Interviewer: The target is a VRR-NUC domain-containing protein from Ignavibacteriales: MSRADLNQSEIVRALRAVGATVHITSQVGGGFPDLVCAISGKNYLIEIKNKDARGKLSTSQLIFRDKWKGKVHVVETVDEALKVIGVNV

The starting design is a 73-residue minibinder: MEPLRRLGLNVSEEDYEALSRGALSLREIRRIVGSFNPASLFLAVAMALAMEAGDRERARLFKETHRRVYENW

The predicted pose of the binder on its target:
Amino acid sequence: MSRADLNQSEIVRALRAVGATVHITSQVGGGFPDLVCAISGKNYLIEIKNKDARGKLSTSQLIFRDKWKGKVHVVETVDEALKVIGVNV
Amino acid sequence: MEPLRRLGLNVSEEDYEALSRGALSLREIRRIVGSFNPASLFLAVAMALAMEAGDRERARLFKETHRRVYENW
């Protein structure tokens, strides 16, 4: 299990522990973010830094973000992910 | 279908089944889901749900459809 897998697992577990629904979308491709998180009637797209590389967005990720009419939240840590959904900020 | 409804992605059961078969044109997909955001979100979450259910063929079809949307929308 790589460091990126452990970081994703920790983030997913923390989000679920506070009541969020989390879908792991990292294998979708086309620059689609790693997670879709839903809580309190809102959907959040979350990209995890340092997943497989040292924190750089790929060309497809940049293109996706231009097409997506909304926010893509980039996080590195559990605390950053929790702040996205408004927990303990 | 329940998790998709919780995201606000309300499509009929008939439309879901049509999307799951992976044979719809972009025009047909647009008619069902409307715009890039709901299309991309629906297909990505539907793929994730299919993977969780062990339905690898459905997951593959949703992933391929997402690629077409991403590339050609």

Where do they meet?

Designer: Every structure and binding outcome here is computed, not measured. The binder lies across the target's strand residues H23 and V36, loop residues V28, F32 and W68, and a helix bearing F64 and K67. Binder helices 4 and 5 cover most of this largely hydrophobic surface, with help from helix 1.

Interviewer: With that design as the baseline, what does A48L do?

Designer: The mutant ranks far lower. A48, on helix 4, just grazes the target's H23, I24 and T25, and with leucine there is no reliable bound model. The gap probably cannot hold a large side chain.

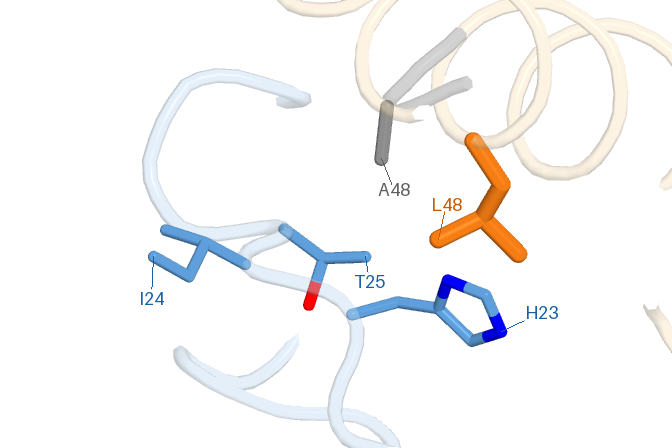
A48L laid onto the baseline pose, with the old side chain gray, the new one orange, and target H23, I24 and T25 blue. Dashes in these pictures mark polar contacts in a single prediction; the text follows the consensus of the predictions, so the two can differ.

Interviewer: What about N37D?

Designer: It ranks about level, so the baseline stays. On helix 4, N37 rests against target W68 and K69 and hydrogen-bonds to the K69 backbone. Aspartate keeps all that and adds a bond to the target's G70 backbone, without evident benefit here.

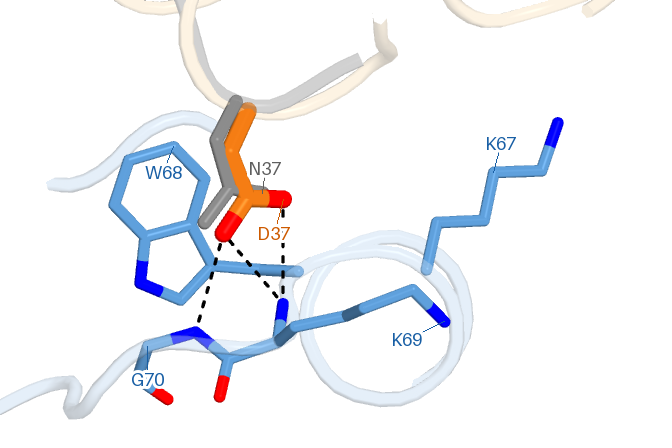
N37D beside target K67, W68, K69 and G70.

Interviewer: And L49A?

Designer: That ranks higher and becomes the baseline. Leucine on helix 4 leans on target H23, whereas alanine makes no lasting contact. However, binder E52 now hydrogen-bonds to H23, and binder L7 settles against target H23 and A38. Trimming the leucine seems to let better partners reach the histidine.

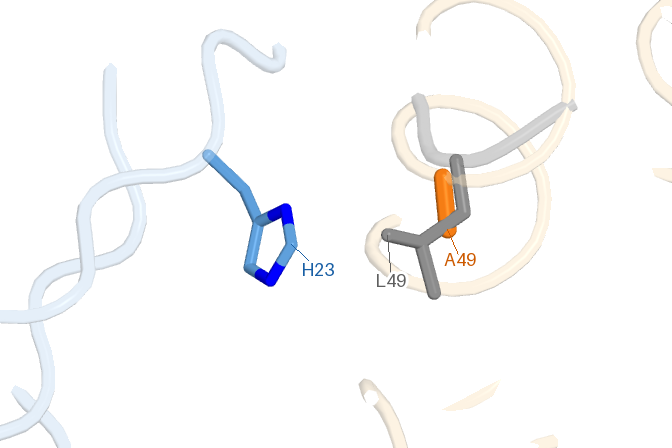
L49A beside target H23.

Interviewer: How does N37D fare on this baseline?

Designer: It is predicted to boost binding, and it is carried forward. As before, aspartate preserves asparagine's contacts and adds the bond to target G70, plausibly because a carboxylate is a good acceptor for backbone NH groups. The contacts don't explain why it helps only alongside L49A.

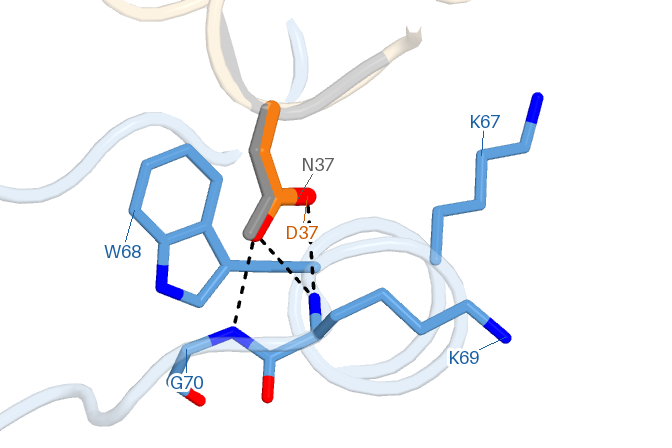
N37D with target K67, W68, K69 and G70.

Interviewer: What happens with A48P?

Designer: It ranks far lower. Alanine's light touch on target H23, I24 and T25 shifts to I24, T25 and V28. Despite some new helix 1 contacts, binder E52 loses target H23 and binder L41 loses target W68. Proline likely distorts helix 4, so this spot appears to need both smallness and a regular backbone.

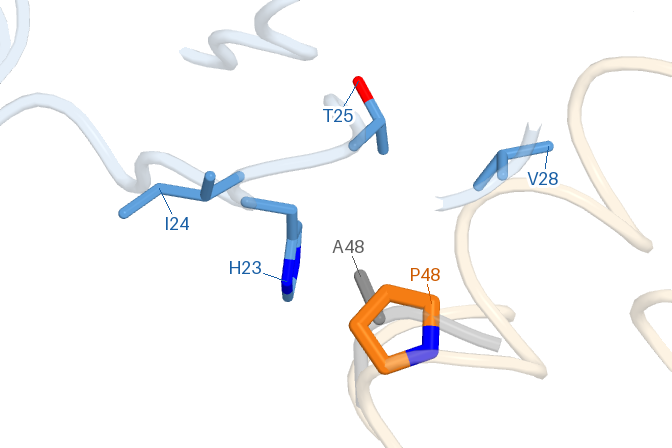
A48P near target H23, I24, T25 and V28.

Interviewer: And reversing a charge with E52K?

Designer: Predicted binding is greatly diminished. Glutamate's hydrogen bond from helix 4 to target H23 disappears, and lysine sits near the target's R16, where the positive charges may repel. Binder L7 also slides from target H23 and A38 to V36.

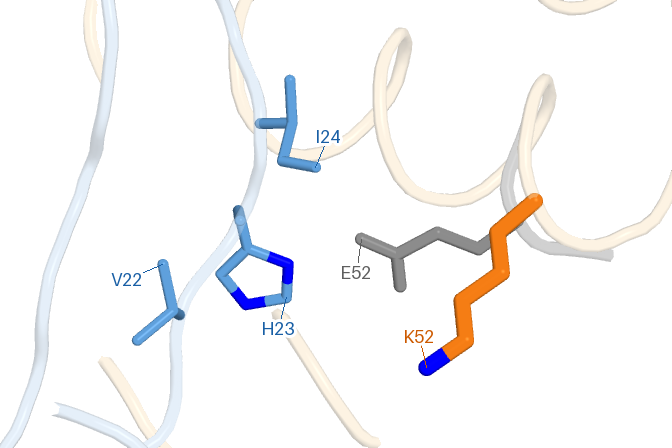
E52K near target V22, H23 and I24.

Interviewer: Where does L41R rank?

Designer: Far lower. L41, on helix 4, nestles against target V36 and W68, while the arginine mutant finds no convincing placement. Burying a charge between those hydrophobic side chains is presumably too costly.

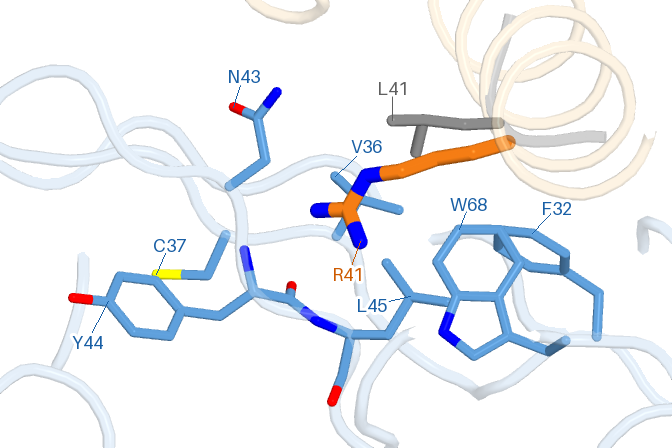
L41R laid onto the baseline pose, among target F32, V36, C37, N43, Y44, L45 and W68.

Interviewer: What does D37E do?

Designer: This mutant ranks lower. Glutamate retains the packing on target W68 and K69 and the K69 backbone bond, but drops the bond to G70. Binder F36 also leaves W68. Since the charge is unchanged, aspartate's shorter reach probably fits this loop better.

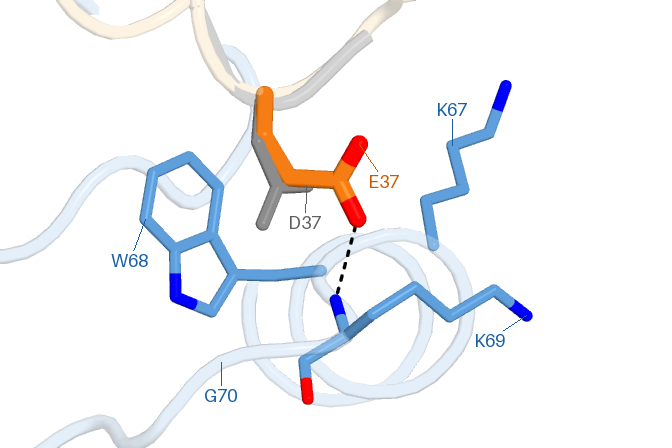
D37E beside target K67, W68, K69 and G70.

Interviewer: How about A44G?

Designer: It is expected to diminish binding. Alanine's methyl group on helix 4 fits against target V28 and F32; glycine only brushes those and T25. The edit likely leaves a small void and may loosen the helix.

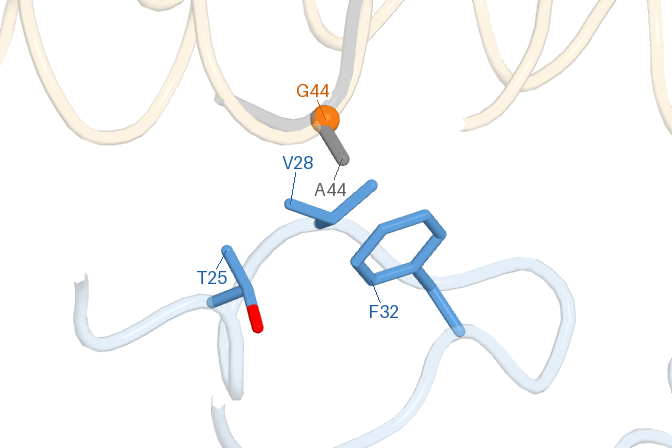
A44G facing target T25, V28 and F32.

Interviewer: And A44V, at the same position?

Designer: That ranks far lower. Valine keeps target V28 and F32 and adds T25, but binder L7 and V45 lose target H23, which binder A48 picks up, and binder L41 loses target W68. The branched side chain seems to push the interface out of register, so a local gain in contact can mislead.

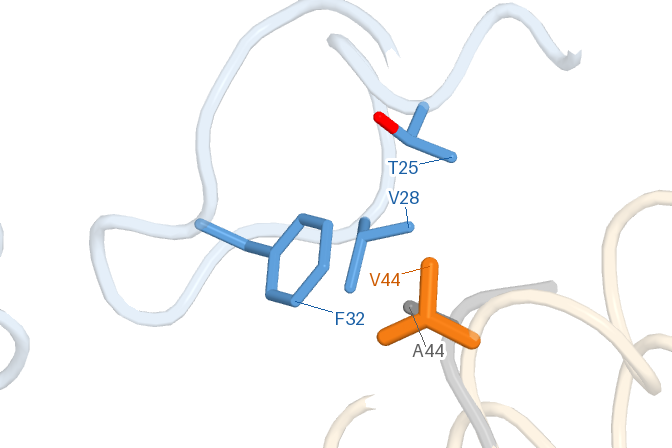
A44V facing target T25, V28 and F32.

Interviewer: What comes of P3G?

Designer: It ranks lower. Proline and glycine alike only skim target H23 from helix 1, so the contacts offer no explanation. Glycine might make the start of that helix too flexible.

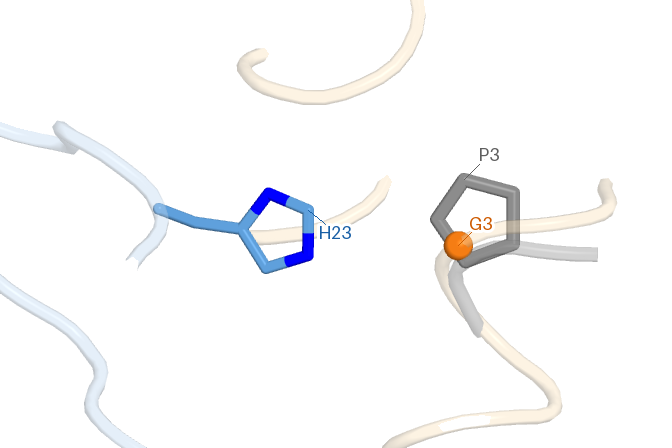
P3G near target H23.

Interviewer: And Y70F?

Designer: The mutant ranks higher and is the new baseline. On helix 5, either ring lies against target G30, S60, I63 and F64. Tyrosine's hydrogen bond to the S60 backbone goes, as does the bond from its own backbone to target K67. Perhaps the hydroxyl costs more to strip of water in this nonpolar patch than its bond repays.

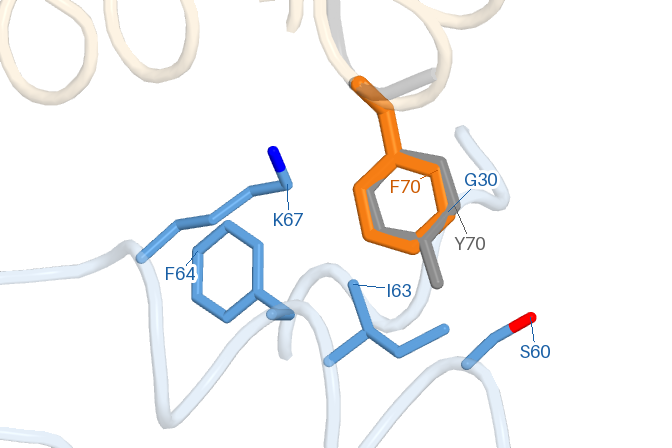
Y70F among target G30, S60, I63, F64 and K67.

Interviewer: How does A44D compare?

Designer: It ranks far below the baseline. Alanine's fit against target V28 and F32 gives way to no dependable complex at all. Aspartate is probably both too large and too polar for that hydrophobic niche.

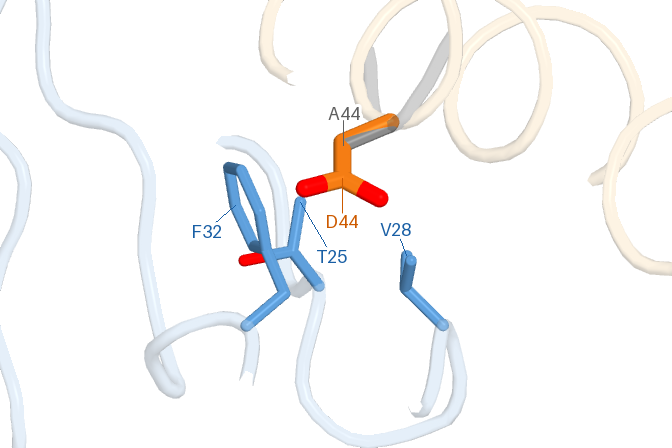
A44D laid onto the baseline pose, by target T25, V28 and F32.

Interviewer: What about E52L?

Designer: It is predicted to diminish binding sharply. Leucine cannot make glutamate's hydrogen bond to target H23, and no trustworthy bound arrangement emerges. Together with E52K, this suggests that the bond itself matters, beyond avoiding a positive charge.

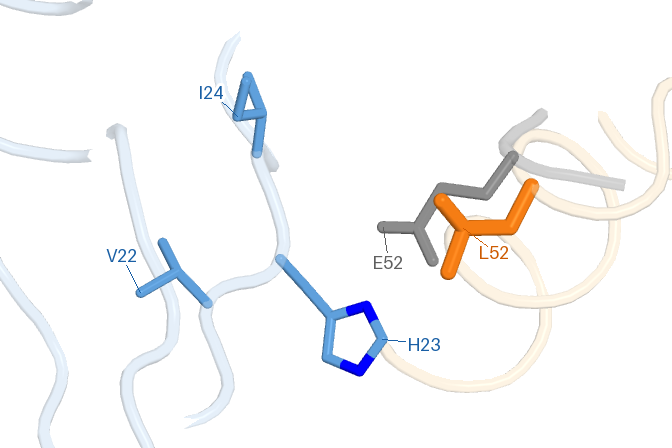
E52L laid onto the baseline pose, near target V22, H23 and I24.

Interviewer: And F36Y?

Designer: That one ranks lower. Phenylalanine on helix 4 sits against target F64, K67 and W68, but tyrosine holds no stable contact. Binder W73 takes up F64 and K67, while binder D37 gains a salt bridge to target K69 and loses its G70 bond. The hydroxyl apparently displaces the ring, and the rearrangement doesn't compensate.

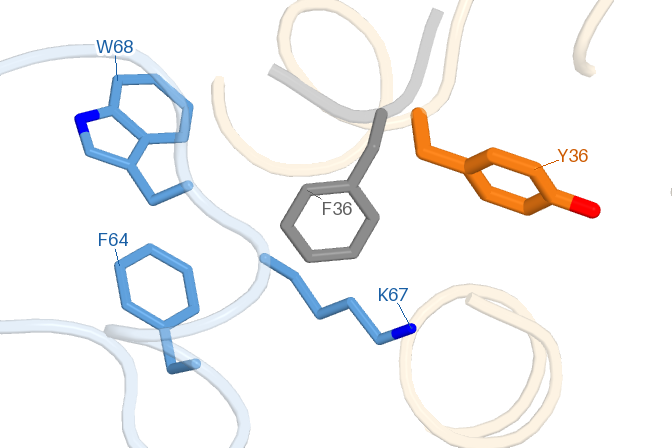
F36Y with target F64, K67 and W68.

Interviewer: What does F70L do?

Designer: Modelled binding diminishes. Leucine keeps target G30 and F64 and restores the backbone bond to K67, but loses phenylalanine's contact with S60 and I63. The broad ring likely spans this patch better.

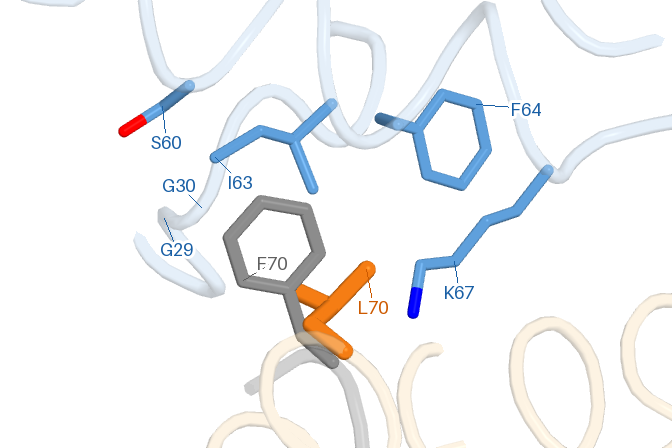
F70L among target G29, G30, S60, I63, F64 and K67.

Interviewer: And D37F?

Designer: It ranks far lower. Phenylalanine still meets target W68, but gives up the K69 packing and the backbone bonds to K69 and G70. A ring cannot replace aspartate's hydrogen bonds, which probably accounts for the drop.

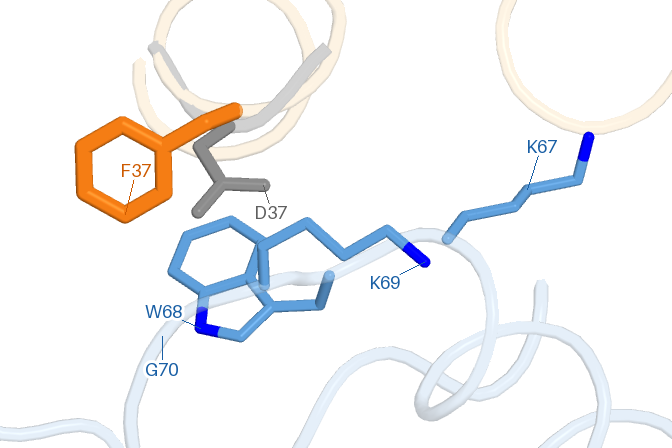
D37F beside target K67, W68, K69 and G70.

Interviewer: Which design is best overall?

Designer: The one carrying L49A, N37D and Y70F, which ranks far higher than the start and has a confidently predicted interface: MEPLRRLGLNVSEEDYEALSRGALSLREIRRIVGSFDPASLFLAVAMAAAMEAGDRERARLFKETHRRVFENW

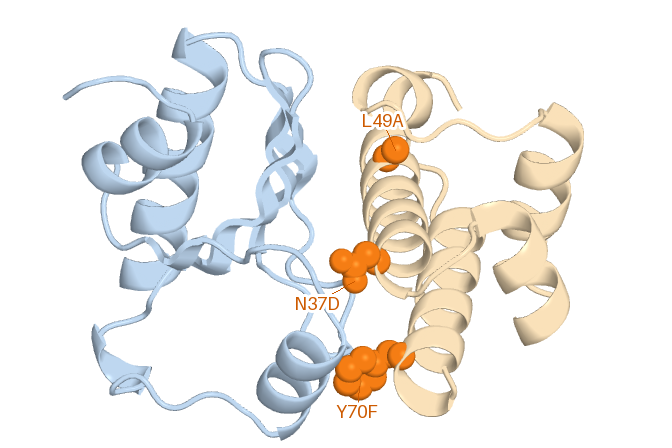
The final complex, target pale blue and binder pale orange, with the side chains changed by L49A, N37D and Y70F as orange spheres.

Interviewer: So what does this target want from a binder?

Designer: The predictions favor a closely fitted hydrophobic face: binder L41 against target V36 and W68, and phenylalanines at binder positions 36 and 70 around target F64. Binder L7, V45, M47, K63 and H66 also make contacts, though no edit tests them. Alanine is favored at binder positions 44 and 48, where space seems tight, and at 49, where it appears to open access to target H23. The preferred polar anchors are binder D37, for the target's K69 and G70 backbone, and binder E52, for target H23.

On the binder, the predictions argue against arginine at 41, aspartate at 44, extra bulk at 44 or 48, proline at 48, glycine at 3 or 44, hydroxyls on the rings at 36 and 70, and any replacement that sacrifices the anchors' hydrogen bonds.